Redesigning a minibinder for a tetratricopeptide repeat protein

The target was a tetratricopeptide (TPR) repeat protein from Pseudoteredinibacter. Its binding site spanned several helices and adjoining loops, mixing aromatic side chains with charged and polar ones.

Target sequence: MSLDSNIAHQIEELCDRGYQLYDEQSYEAALRVFYQAWLKLPKPQAQYQQAAWVLTAIGDSYYKLSNYSQSIEALNSALHCPGGQLAFIHTRLAQAYYESGDKNSSAEHFQKAEEMDPKQTQKLAPKYRLFIKNNRLKR

Starting minibinder, 64 residues: SEEDEEREEAIEELREIKAPIRKRAWDAFIYPGGGGITAEEVDEYFLIIEDISDLVEEIEAMID

Computed backbone of the complex, before any changes:
Amino acid sequence: MSLDSNIAHQIEELCDRGYQLYDEQSYEAALRVFYQAWLKLPKPQAQYQQAAWVLTAIGDSYYKLSNYSQSIEALNSALHCPGGQLAFIHTRLAQAYYESGDKNSSAEHFQKAEEMDPKQTQKLAPKYRLFIKNNRLKR
Amino acid sequence: SEEDEEREEAIEELREIKAPIRKRAWDAFIYPGGGGITAEEVDEYFLIIEDISDLVEEIEAMID
Repeated sequence: MSLDSNIAHQIEELCDRGYQLYDEQSYEAALRVFYQAWLKLPKPQAQYQQAAWVLTAIGDSYYKLSNYSQSIEALNSALHCPGGQLAFIHTRLAQAYYESGDKNSSAEHFQKAEEMDPKQTQKLAPKYRLFIKNNRLKR
Repeated sequence: SEEDEEREEAIEELREIKAPIRKRAWDAFIYPGGGGITAEEVDEYFLIIEDISDLVEEIEAMID
């Protein structure tokens, strides 16, 4: 279902503002702005491509705040929205699962990210690259 | 220091570069069907943004 163009532009502007704050490392402030964007979506929100974008931004903000449980929840929700099946989202999920201690889910999502886009893991921090290598060897 | 001032200028420039790349990613994500933009291309924009973010963090770590 298409979204009203005025609402779509409001969400885009809010996301732009949220990412300005995010880039300044003001992650809590960014998160509040991204939730304002979420509240602009008509219910049920998950039918819109904008929902996947906003949920990814929320998940990224929680990840930067080390709130990995909320990051995982938002990113998993984004995967089930239209357009949300992105290798990037699997990569961020894998990182959040790794940091939260769920190494099995981490490995599963890193593998999915690599299957979708082999470039996803090539420049990750060494801890993730070593983890991925060691889990491939176990298989 | 003069080196730290150059580093702060580089950080600001790098942050400014991310905005137009995010705009391209948004347009590709929300308005697909224009000009052959794909999920792979959206993923590539996200990778570029992450590379820039990583570089900013490395430079920030060098500032006193």

The binder's first helix lay against target E12, Y19, D23 and W53, and its second ran past target L86, F88 and R92. All structures and changes in binding described here came from computation, not experiment. Each trial added mutations to the running best, initially the starting design, so mutated positions always belong to the binder.

Trial 1. R22L/I30L replaced an arginine that lay against target Y19 and paired with D23, and an isoleucine touching target Q49 and Q50. The predicted effect on binding was highly detrimental. The variant could not be placed reliably, although leucine's inability to form the salt bridge offered one possible reason.

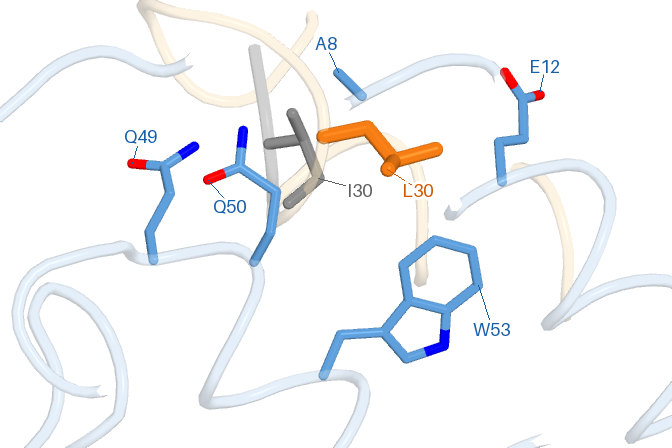
I30L near target Q49 and Q50, with the old side chain in gray, the new one in orange and target residues in blue. Dashes in these pictures mark polar contacts in a single prediction; the text goes by what most predictions agree on, which may be fewer bonds.

Trial 2. K18Y/D43E changed a lysine paired with target D23 and an aspartate hydrogen-bonded to the backbone of target A87 and F88. The complex was predicted to form far less readily. No dependable structure emerged, but glutamate's extra carbon may have spoiled the backbone bonds, and tyrosine lacked lysine's charge.

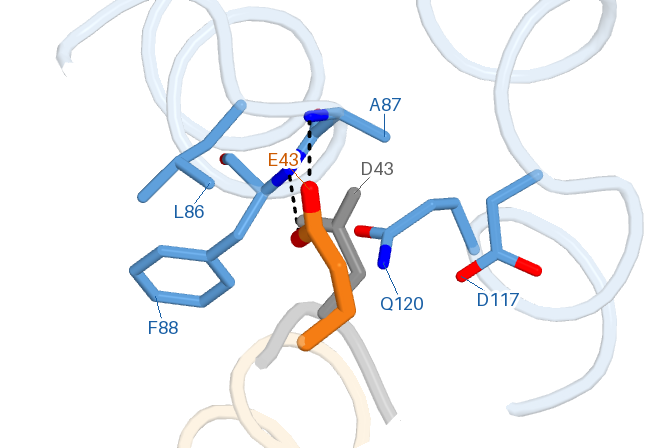
D43E beside target L86, A87 and F88.

Trial 3. K18S/F46R altered the same lysine and a phenylalanine nestled against target W53, L86 and F88. The expected result was much weaker binding. Binder S18 only grazed target D23, while R46 bonded to target Y19 and D60 but sat near the positive R92. The new bonds probably could not repay the lost packing and lysine salt bridge.

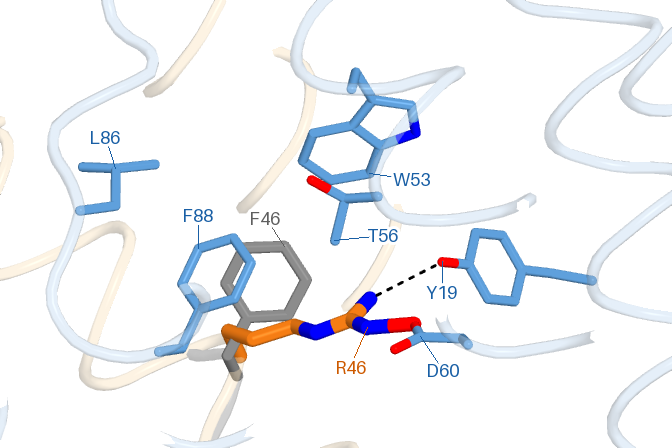
F46R among target Y19, W53, D60 and F88.

Trial 4. F29N/P32L/E44F replaced a ring contacting target Q49, A52, W53, G83 and L86, a proline skimming target Q49, and a glutamate paired with target K119. The variant was predicted to bind worse. Binder N29 hydrogen-bonded to the target G83 backbone, while L32 and F44 found little to hold. Lost nonpolar contact around target W53 was a plausible cause.

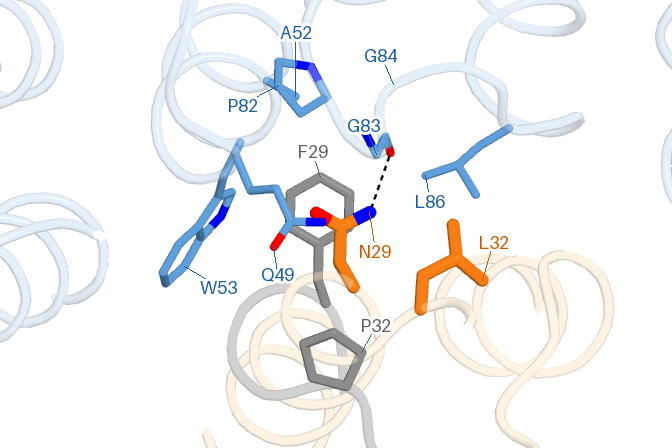
F29N/P32L near target Q49, W53 and G83.

Trial 5. R15A/P32N/D51N changed that proline, an arginine bonded to the backbone of target D23, and an aspartate paired with target K123. The running best remained the better predicted binder by far. Binder A15 and N51 still touched their partners, but without the hydrogen bond and salt bridge, suggesting that proximity alone was insufficient.

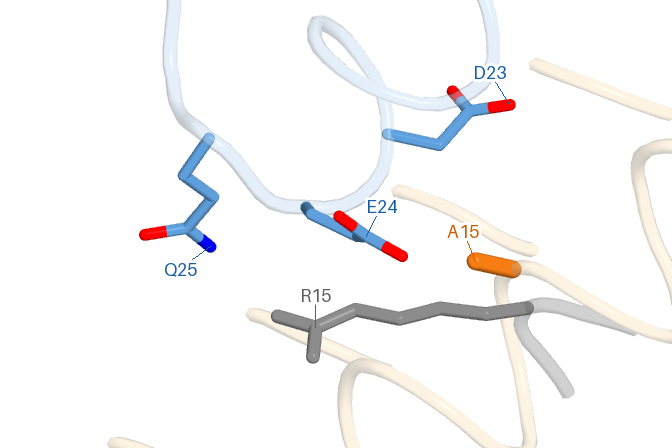
R15A beside target D23, E24 and Q25.

Trial 6. F46L/E50Q exchanged the ring against target W53, L86 and F88, and a glutamate that touched target F88 and paired with R92. The computed effect on binding was about neutral. Binder L46 still met target W53 and F88, and binder Q50 hydrogen-bonded to target R92, apparently preserving both roles.

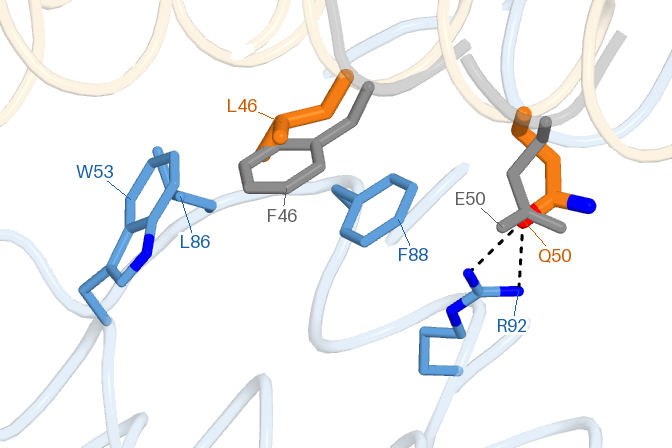
F46L/E50Q with target W53, L86, F88 and R92.

Trial 7. R22P/D43W/F46E altered the binder's links to target D23, the A87 and F88 backbone, and W53, respectively. The modelled complex formed far less readily, with no trustworthy arrangement. Proline could have disrupted the helix, tryptophan crowded the backbone site, or glutamate put charge against aromatic rings.

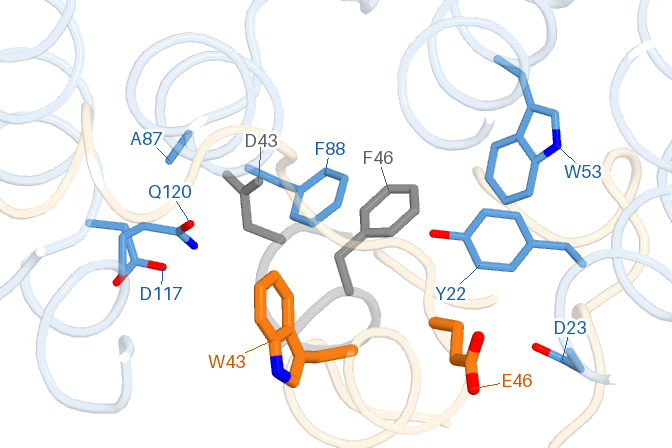
D43W/F46E, superimposed on the earlier design's pose, near target W53, A87 and F88.

Trial 8. W26H/F46Y changed a tryptophan touching target I11, E12, Q50 and W53, and the phenylalanine beside target W53 and F88. Binding was expected to weaken. Binder H26 reached only target E12 and W53, while Y46 met target F88 and R92 but left W53. Both more polar rings probably covered the nonpolar surface less well.

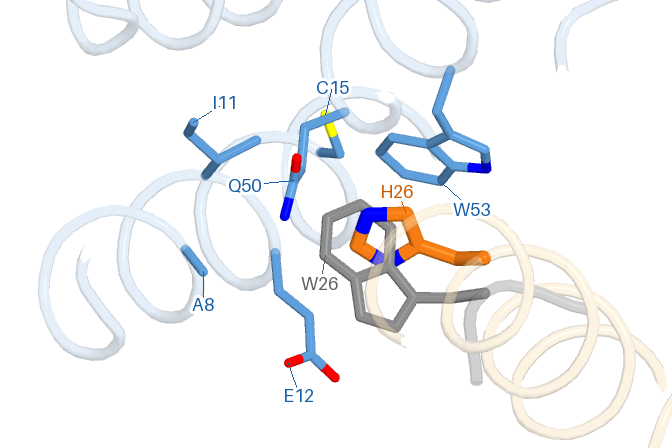
W26H among target I11, E12, Q50 and W53.

Trial 9. R22N/F46V/D51Y replaced the salt-bridge partners of target D23 and K123, along with the ring against target W53 and F88. The variant was predicted to bind far worse. Its placement was uncertain, so the loss of both charges and valine's short reach remained only suspects.

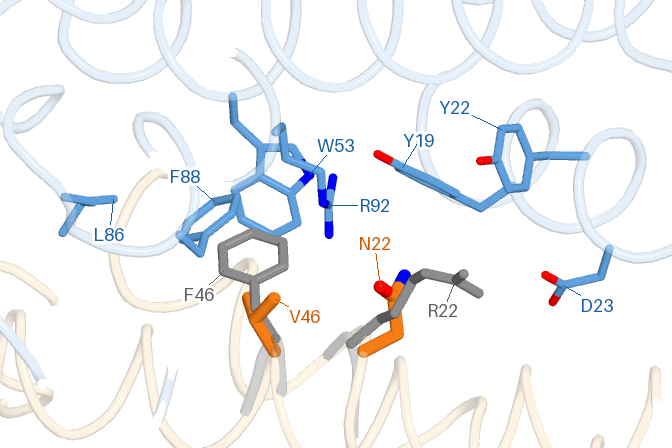
F46V/R22N near target Y19, D23, W53 and F88.

Trial 10. P20A/I30A/F46W changed a proline without lasting target contact, the isoleucine on target Q49 and Q50, and the same phenylalanine. The running best was roughly matched as a predicted binder. Binder A30 still met target Q50, and W46 touched target Y19, W53 and F88. That patch seemed to accept a larger ring, though the salt bridge to target K64 disappeared.

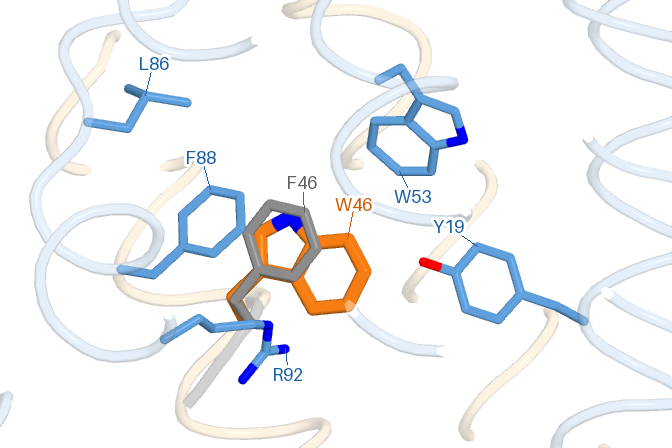
F46W among target Y19, W53 and F88.

Trial 11. D43H/D51Q replaced the aspartates holding the target's A87 and F88 backbone and its K123 side chain. The predicted effect on binding was detrimental. Binder H43 hydrogen-bonded to target Q120 instead, and Q51 scarcely reached target K123. The new bond was probably a poor exchange for those lost.

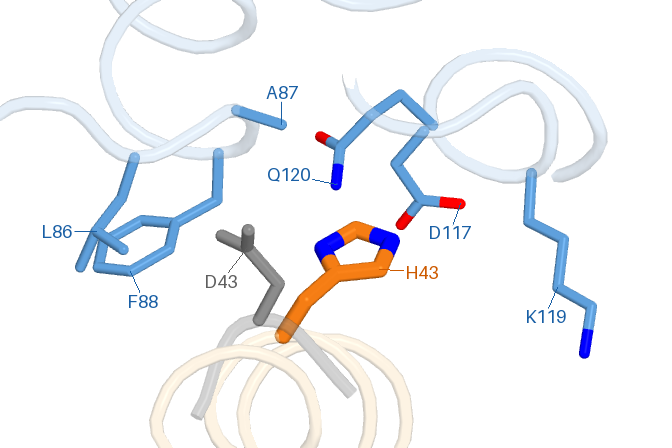
D43H near target A87, F88 and Q120.

Trial 12. A25L/E50N changed an alanine against target W53 and the glutamate paired with target R92. The complex was predicted to form less readily. Binder L25 kept its contact, but N50 hardly met target F88 or R92. Asparagine may have been too short to do what glutamine did in trial 6.

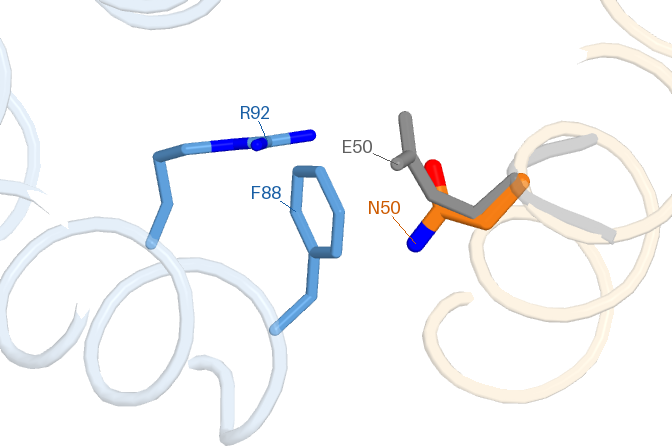
E50N beside target F88 and R92.

Trial 13. K18R/E50M swapped salt-bridge partners of target D23 and R92. The expected result was much weaker binding. Binder R18 kept its bridge, although R15 lost packing against target D23, and M50 touched only target F88. Together with trials 6 and 12, this suggested that target R92 needed a polar partner within reach.

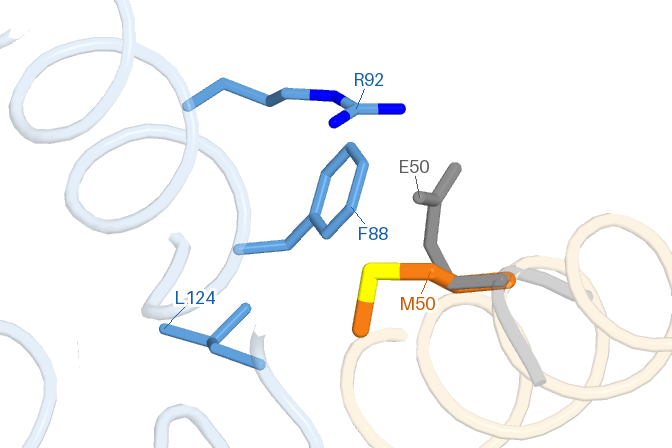
E50M with target F88, R92 and L124.

Trial 14. F29M/Y31A replaced the ring spanning target Q49, A52, W53, G83 and L86, and a loop tyrosine with no persistent target contact. The variant was predicted to bind better and became the running best. Binder M29 rested on target W53, and its backbone hydrogen-bonded to target Q49, while binder W26 lost its hydrogen bond to target E12. Methionine may have preserved packing that asparagine could not, but Y31A could also have contributed.

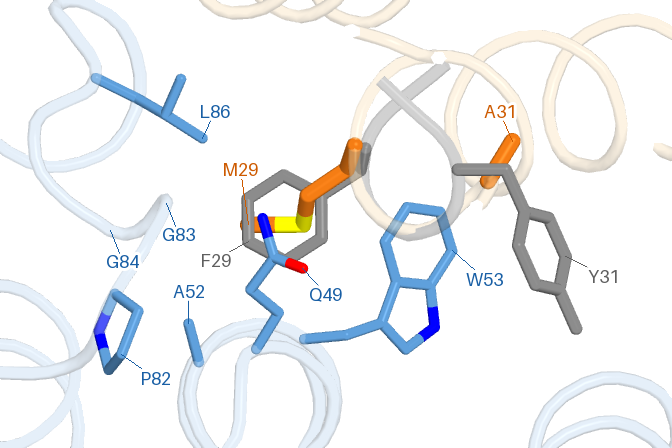
F29M/Y31A near target Q49, W53 and G83.

Trial 15. E44Y/E60Q changed one glutamate that by now had no stable target contact and another hydrogen-bonded to target Q25. The running best was outperformed in predicted binding, and both mutations were kept. Binder Y44 found no steady partner and Q60 retained the same bond, so the contacts did not explain the gain.

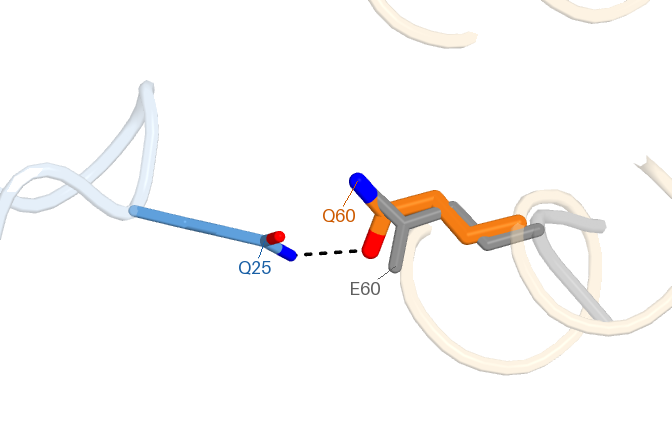
E60Q beside target Q25.

Trial 16. A25I/M29Y/I30F enlarged the alanine on target W53, the methionine on target Q49 and W53, and the isoleucine on target Q49 and Q50. The computed effect on binding was favorable, and all three were carried forward. Binder I25 stayed on target W53, Y29 hydrogen-bonded to the target G83 backbone, and F30 covered target Q49, A52 and W53. Binder W26 also regained its bond to target E12. Together, the larger side chains probably enclosed the target's tryptophan more snugly.

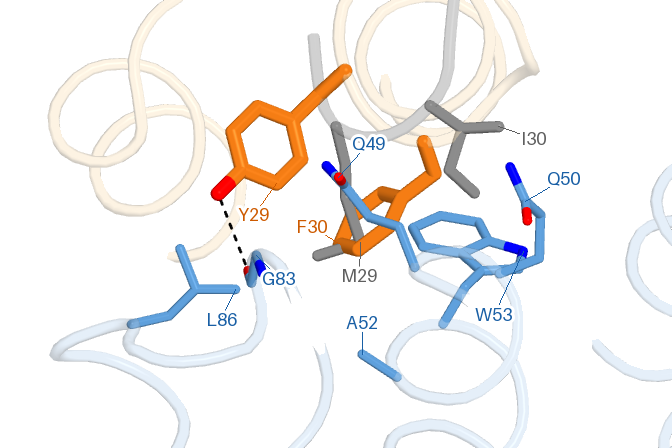
I30F/M29Y among target Q49, A52, W53 and G83.

Trial 17. L47Q/M62Q replaced a leucine against target K119 and Q120 and a methionine without steady target contact. The complex was predicted to form about as readily, and neither mutation was kept. Binder Q47 merely brushed target K123 and Q62 stayed unengaged, suggesting that the leucine's packing mattered little.

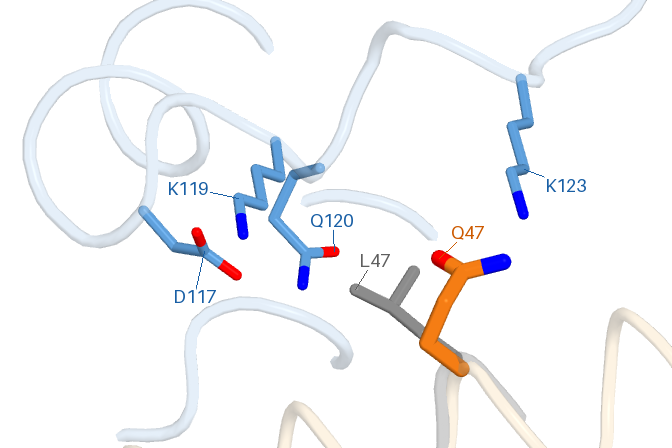
L47Q near target K119, Q120 and K123.

The overall best came from trial 16 and carried A25I/F29Y/I30F/Y31A/E44Y/E60Q. It was predicted to bind far better than the starting design, with a confidently modelled interface.

Final sequence: SEEDEEREEAIEELREIKAPIRKRIWDAYFAPGGGGITAEEVDYYFLIIEDISDLVEEIQAMID

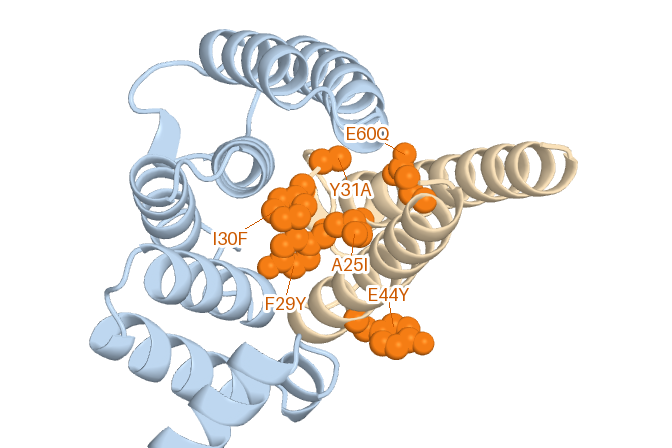
The final complex, with the target in pale blue, the binder in pale orange and side chains that differ from the start as orange spheres.

Because every trial combined mutations, preferences at single positions remained inferences. The predictions favored generous nonpolar cover for target W53, supplied by binder I25, W26 and F30, with Y29 reaching the neighboring target loop. Binder position 46 suited a sizeable hydrophobic side chain touching both target W53 and F88, whether phenylalanine, leucine or tryptophan.

Around that core, the predictions favored keeping binder R15, K18 and R22 at target D23, binder D43 at the backbone of target A87 and F88, and binder D51 at target K123. Glutamate or glutamine at binder position 50 served target R92. The changes they argued against were adding charge at binder position 46, placing smaller polar residues at 26 or 29, and breaking those surrounding bonds with side chains of unsuitable length or chemistry.